Q: The target is Biogenesis of lysosome-related organelles complex 1 subunit 5 from Anaeramoeba flamelloides, and the binder is a 66-residue minibinder.

Target sequence: MDFYQSEEKITKENGDFHTSLQELLQAIPLKKEEKEGTIVFGKENKSVGNLLNTVSTSLGTITKQSNELTQEIVEKEEAFQLEGIVSKSYLRNLLSNYKEQSNGLTQSIQNLNSNYTTTKKEMFPLLEDLFTNSMVLNNTLDLLEEQCLLAIETSKRIEIAEKNIQEGEKNFEKKLQQTKKWENQIQQQIQKQEQEQIELDKREEKLVQDFEQSLI

Starting binder: SEEERDTARIAELQALIARLRRQISEGRARGDDDDAVWELFVQLAGAMGELDVVKARRAERRQRAL

Here is the predicted structure of the unmutated complex.
Amino acid sequence: MDFYQSEEKITKENGDFHTSLQELLQAIPLKKEEKEGTIVFGKENKSVGNLLNTVSTSLGTITKQSNELTQEIVEKEEAFQLEGIVSKSYLRNLLSNYKEQSNGLTQSIQNLNSNYTTTKKEMFPLLEDLFTNSMVLNNTLDLLEEQCLLAIETSKRIEIAEKNIQEGEKNFEKKLQQTKKWENQIQQQIQKQEQEQIELDKREEKLVQDFEQSLI
Amino acid sequence: SEEERDTARIAELQALIARLRRQISEGRARGDDDDAVWELFVQLAGAMGELDVVKARRAERRQRAL
Repeated sequence: MDFYQSEEKITKENGDFHTSLQELLQAIPLKKEEKEGTIVFGKENKSVGNLLNTVSTSLGTITKQSNELTQEIVEKEEAFQLEGIVSKSYLRNLLSNYKEQSNGLTQSIQNLNSNYTTTKKEMFPLLEDLFTNSMVLNNTLDLLEEQCLLAIETSKRIEIAEKNIQEGEKNFEKKLQQTKKWENQIQQQIQKQEQEQIELDKREEKLVQDFEQSLI
Repeated sequence: SEEERDTARIAELQALIARLRRQISEGRARGDDDDAVWELFVQLAGAMGELDVVKARRAERRQRAL
């Protein structure tokens, strides 16, 4: 079983989550408009509008941060292992908690949309639920961010070590090539010395032959 | 430093949020005036909004430093 979900699947799930929350925010019967892909509730809605704008802004931030953090976690799996301070089960639990908490926040917004009222007292449990689920999700994102920063730092250490290893391999290869060149030069000198000895032996043999013929 | 100011501000906002949540819970249990409790929710939303802004600024700065 893959320890982490694939980057593509996680990105799609976060996009679907964002789209679902946008649709729920659009359905709330309060004056609003869309600016740069974010739902902005008008000032005439007063404090309910302010609260919902906080949620809408947070949804954009949560989606972007979740995509970036999840991508880093998946891409830097080796770095998380090399630090030894991050367990696979801890990261898996954080990602599982994020998924459950995203569903909880979605449910809180759906409950608000379904039960919205102008009676303040009846709004209190909806607001408490909304704020609680927002806070829990934000806490999990803080923990994921901390792990991502550790992974990024580890990845830089690995990159530096890999560059040092590559440079050492290049230096070793240069030395190996020089050693082979020296070996070839030595072998050539041995061959030259052997040939010179052969010629000397041949000249010595001829001198002995010439001396022996002269005694005749 | 800007990192130290942001970290300190985050801690202040987290403490404020915890206090507001307690005041809301206790106020509802006592049956406090609805307008008074509503204003606590307004303050809570503002504090959470500022917390999000400060955290985002710190996160962006930390990523650039790496």

How does the binder sit?

A: Its second helix lays W38, F41, L44 and M48 along a hydrophobic target stripe of F124, L127, F131 and M135. Binder R28, D35 and K55 form salt bridges with target E128, K120 and D142. All structures and binding effects here are model predictions, so experiments might show otherwise.

Q: What does R21Q/D34E/F41I do?

A: It underperforms in silico, and the pose shifts. Binder Q21 loses arginine's hydrogen bond to target T132, E34 leaves target K121, and I41 keeps the hydrophobic stripe but misses target E128. Shorter reach at 21 and 41 may contribute.

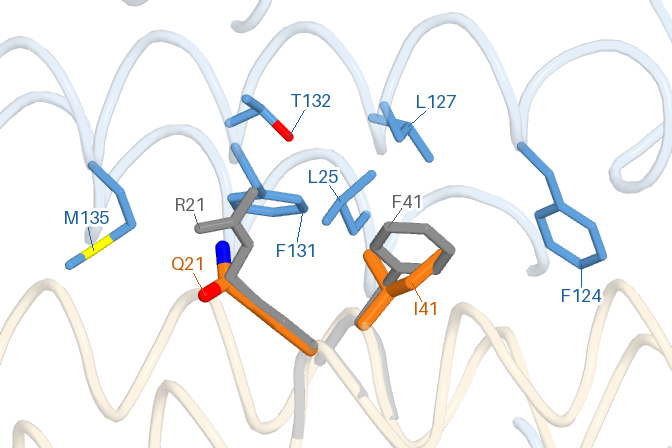
Binder F41I and R21Q near target F124, F131 and T132, with old side chains gray, new ones orange and target residues blue. These views use one predicted model apiece and draw its polar contacts as dashes; the text counts only contacts that most of the models share.

Q: And V37A/A45G/K55P?

A: Predicted affinity decreases sharply, with no reliable pose. Binder V37 and A45 had touched target F124 and F131, while K55 paired with target D142. Glycine and proline may also destabilize the binding helix.

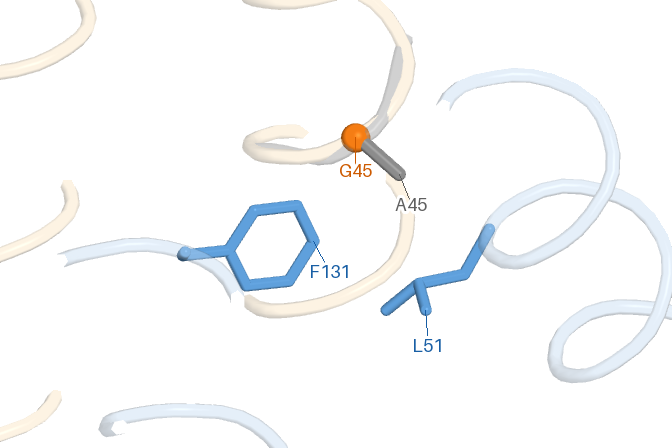
Binder A45G beside target L51 and F131.

Q: How does R21N/W38Q/A65E fare?

A: It is predicted to bind worse, in a shifted pose. Binder Q38 hydrogen-bonds to target K120 but gives up tryptophan's contacts with target M123 and L127, plausibly a poor trade. N21 loses the bond to target T132, and E65 finds no lasting partner.

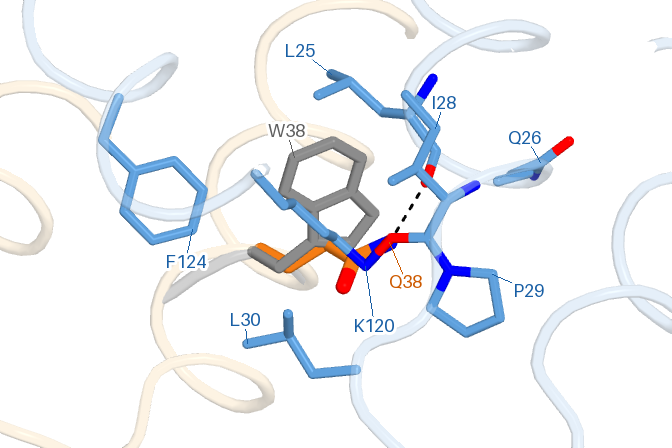
Binder W38Q near target L25, K120 and F124.

Q: What about F41Y/D52Q/E60K?

A: Predicted affinity is essentially unchanged. Binder Y41 keeps the ring contacts and hydrogen-bonds to target E128, Q52 bonds to target N138 instead of S58, and K60 only grazes the target. The starting design remains the running best.

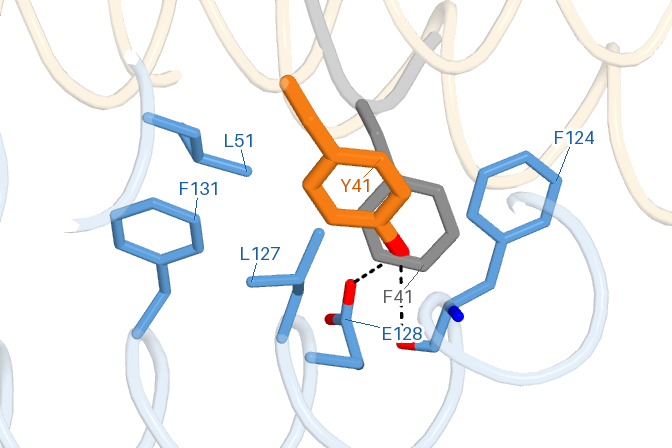
Binder F41Y among target F124, L127, E128 and F131.

Q: What happens with I17A/F41W/K55R?

A: The variant is far less likely to bind, by the model. Binder A17 loses contact with target M135, but W41 keeps the same neighbors and R55 still pairs with target D142. The contacts do not explain so large a drop.

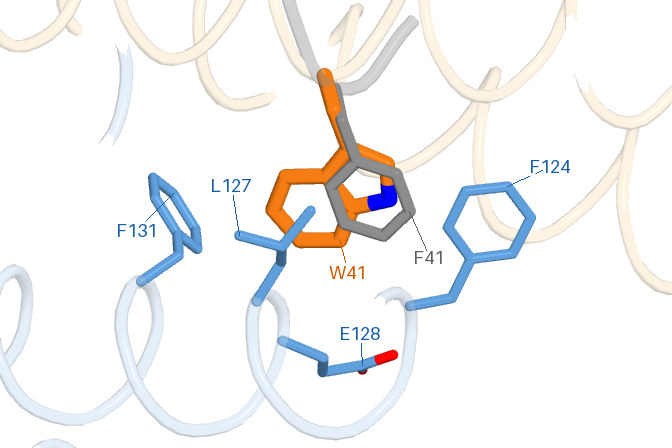
Binder F41W among target F124, L127, E128 and F131.

Q: And E39L/F41Y/A59Q?

A: It outperforms the start in silico and becomes the running best. Binder L39 gains a hydrophobic contact with target L30, Y41 bonds to target E128, and Q59 reaches target Y4, T11 and E145. The pose shifts, bringing binder W38 against target L25. F41Y also appeared in a neutral variant, so it cannot simply take the credit.

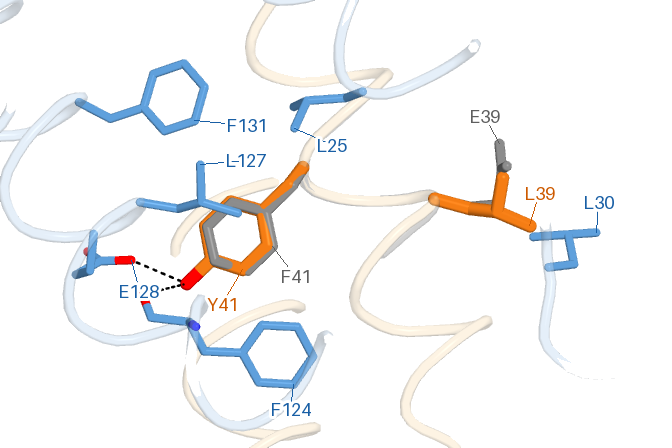
Binder F41Y and E39L near target L30, F124, E128 and F131.

Q: On that background, what does R28Y/M48L/E60A do?

A: Predicted affinity decreases steeply, and no dependable pose emerges. Binder R28 had rested on target F124, M48 on target H18, F131, S134 and M135, and E60 near the like-charged target E8. Leucine may fill methionine's site poorly, though that mutation is not isolated.

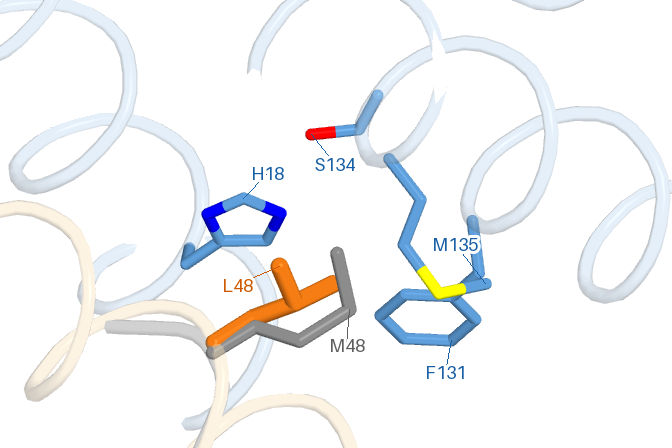
Binder M48L among target H18, F131, S134 and M135.

Q: How about R21M/Y41F/M48F?

A: It performs about equally in silico and is not kept. Binder F48 retains methionine's neighbors, suggesting room for a ring. M21 and F41 lose their polar links to target E128, but binder R28 now pairs with it, perhaps compensating.

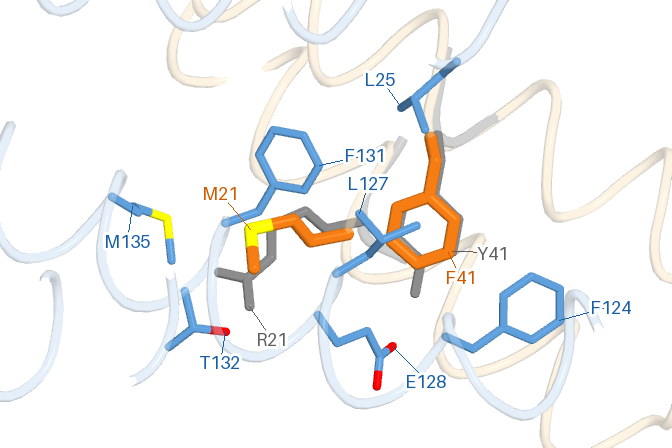
Binder Y41F and R21M near target E128, F131, T132 and M135.

Q: What comes of D34E/A45Q/Q63Y?

A: It is predicted to bind much worse, without a trustworthy pose. Binder D34 had touched target K121 and F124, and Q63 target Y4. A45 sat against target Q22 and F131, where glutamine may be too bulky.

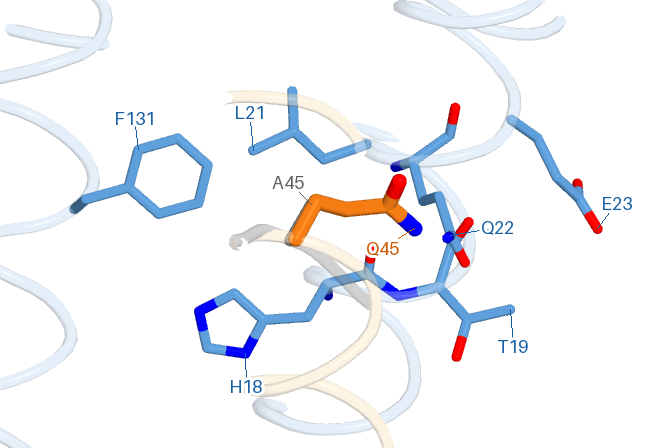
Binder A45Q near target H18, Q22 and F131.

Q: And R28M/Y41L/E60A?

A: This variant underperforms heavily in silico, and its placement is uncertain. It removes the binder's Y41 ring from the stripe and R28 from target F124, along with the charge near target E8. Losing the ring is one plausible cause.

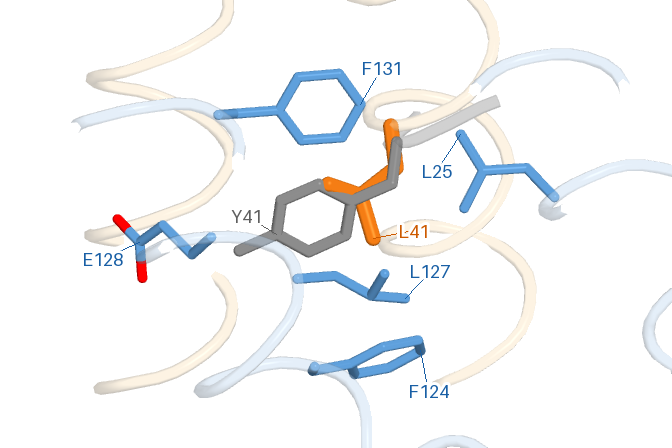
Binder Y41L among target F124, L127, E128 and F131.

Q: What does D35W/A45V/D52N change?

A: By the model, binding becomes much less likely. The pose shifts, and neither binder W35 nor V45 holds a steady contact, so the salt bridge to target K120 disappears. N52 keeps a hydrogen bond to target N138 but loses those to target N14, G15 and H18.

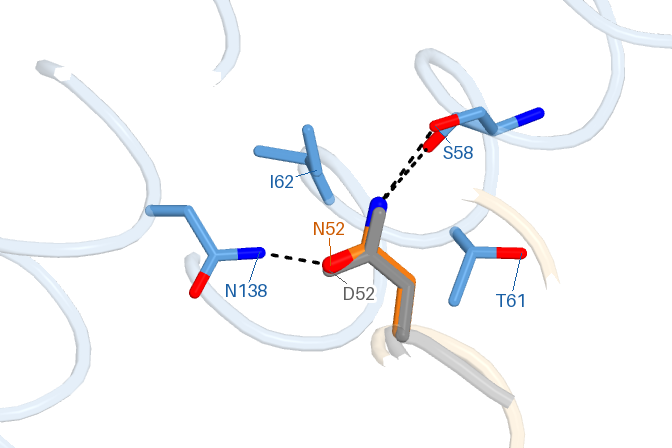
Binder D52N near target S58, T61 and N138.

Q: How does V37T/W38Y/Q63L compare?

A: Predicted affinity decreases. In a shifted pose, binder T37 still touches target F124, but L63 leaves target Y4 and Y38 loses target L25, I28 and M123. Tyrosine may be too small to span tryptophan's site.

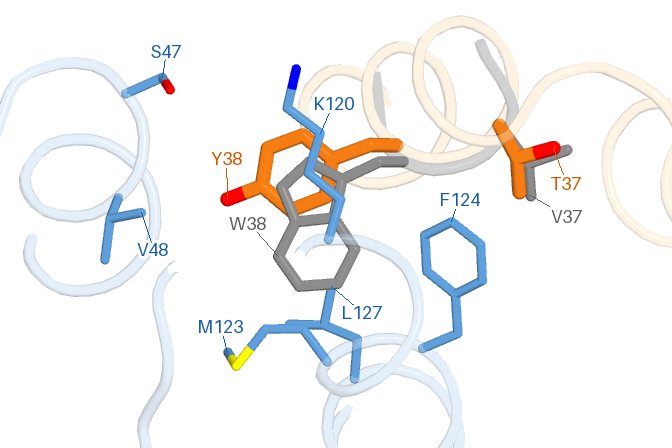
Binder W38Y and V37T near target K120, F124 and L127.

Q: What about A45S/Q59R/E60K?

A: It is predicted to bind better and becomes the running best. Binder S45 stays small while adding hydrogen bonds to the target backbone at H18 and Q22. R59 forms salt bridges with target D142 and E145, and K60 replaces a negative charge beside target E8. Matching this acidic region probably helps, though the individual contributions are unknown.

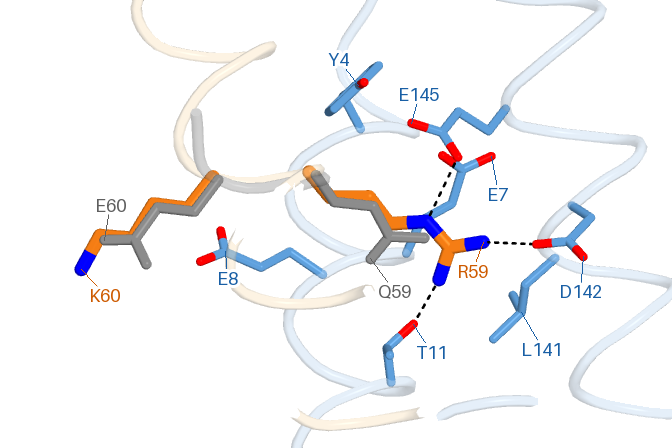
Binder Q59R and E60K near target E8, T11, D142 and E145.

Q: From there, what does D34F/Y41D/D52E do?

A: Predicted affinity decreases drastically, leaving no credible pose. Binder D41 would put a charge on the hydrophobic stripe near the acidic target E128. E52 may overshoot aspartate's bonds to target N14, G15 and N138, while F34 replaces an acid beside target K121.

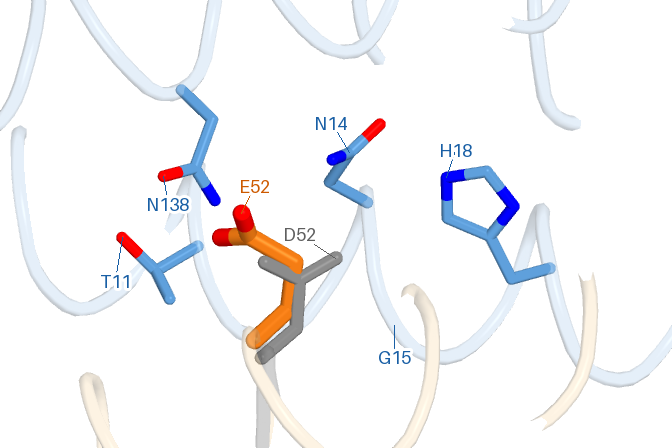
Binder D52E among target T11, N14, G15 and N138.

Q: And R21Y/L39I/V42L?

A: It is about as likely to bind, by the model, and is not carried forward. Binder Y21 preserves contact with target T132 and M135, I39 touches target L30, and L42 keeps target Q22 and Q26 but loses L25. Binder Y41's bond to target E128 disappears with no evident net cost.

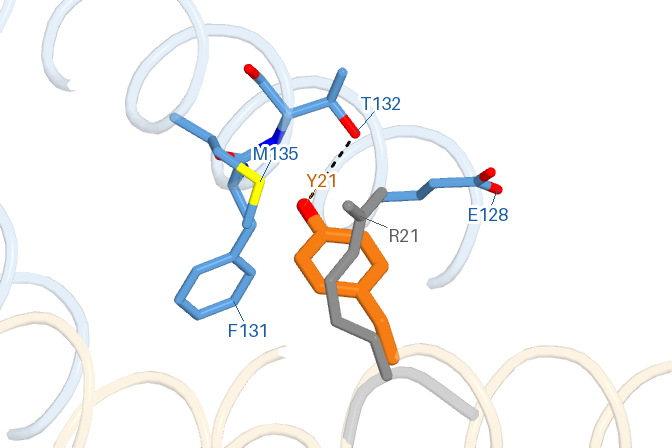
Binder R21Y near target F131, T132 and M135.

Q: How does L44W/S45R/M48R do?

A: In silico, it underperforms by a wide margin. Binder W44 and R45 reach target L25, and R48 leaves target F131 and M135 to pair with D142. The pose shifts, and binder R21, R28 and D34 lose contacts, suggesting that the added bulk and charge displace the helix.

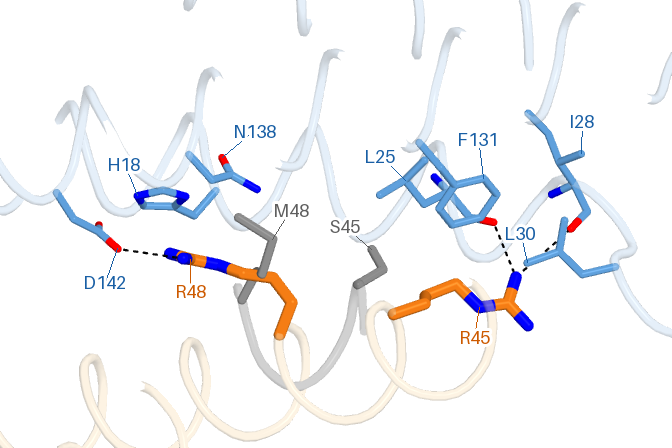
Binder S45R and M48R near target H18, L25, F131 and D142.

Q: What happens with L39I/Y41R/G46H?

A: It is predicted to bind far worse, with no convincing pose. Binder R41 trades the ring on the stripe for a charge, and H46 adds bulk where glycine brushed target Q22. L39I also appeared in a neutral variant, making these two likelier causes.

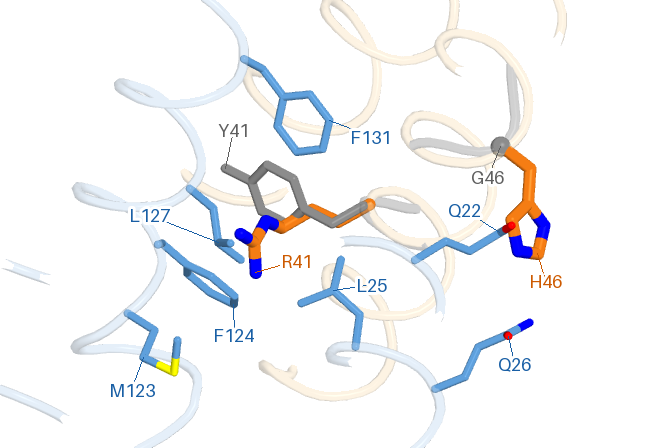
Binder Y41R and G46H near target Q22, F124, L127 and F131.

Q: Which design is best overall?

A: The one carrying E39L/F41Y/A45S/A59R/E60K relative to the start. It is predicted to bind far better, with a confidently modelled interface.

Final binder: SEEERDTARIAELQALIARLRRQISEGRARGDDDDAVWLLYVQLSGAMGELDVVKARRRKRRQRAL

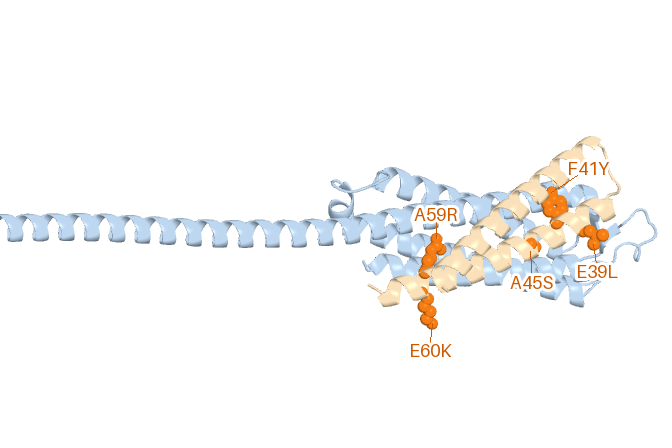
The final complex, with the target pale blue, the binder pale orange and side chains that differ from the start as orange spheres.

Q: What does this target want from a binder?

A: Mutations always came in groups, so preferences at single positions are inferences. The predictions favor a hydrophobic center against target F124, L127, F131 and M135: tryptophan at binder 38, tyrosine or phenylalanine at 41, leucine at 44, and methionine or phenylalanine at 48. Binder 45 suits serine or alanine, and 21 accepts arginine, methionine or tyrosine.

Around that center, they favor binder D35 facing target K120, D52 bonding to target N14 and N138, and positive side chains at 55, 59 and 60 facing target D142, E145 and E8. They disfavor shrinking binder W38, losing the ring at 41, putting charge at 41 or 48, adding bulk at 45, and introducing helix breakers along the binding face.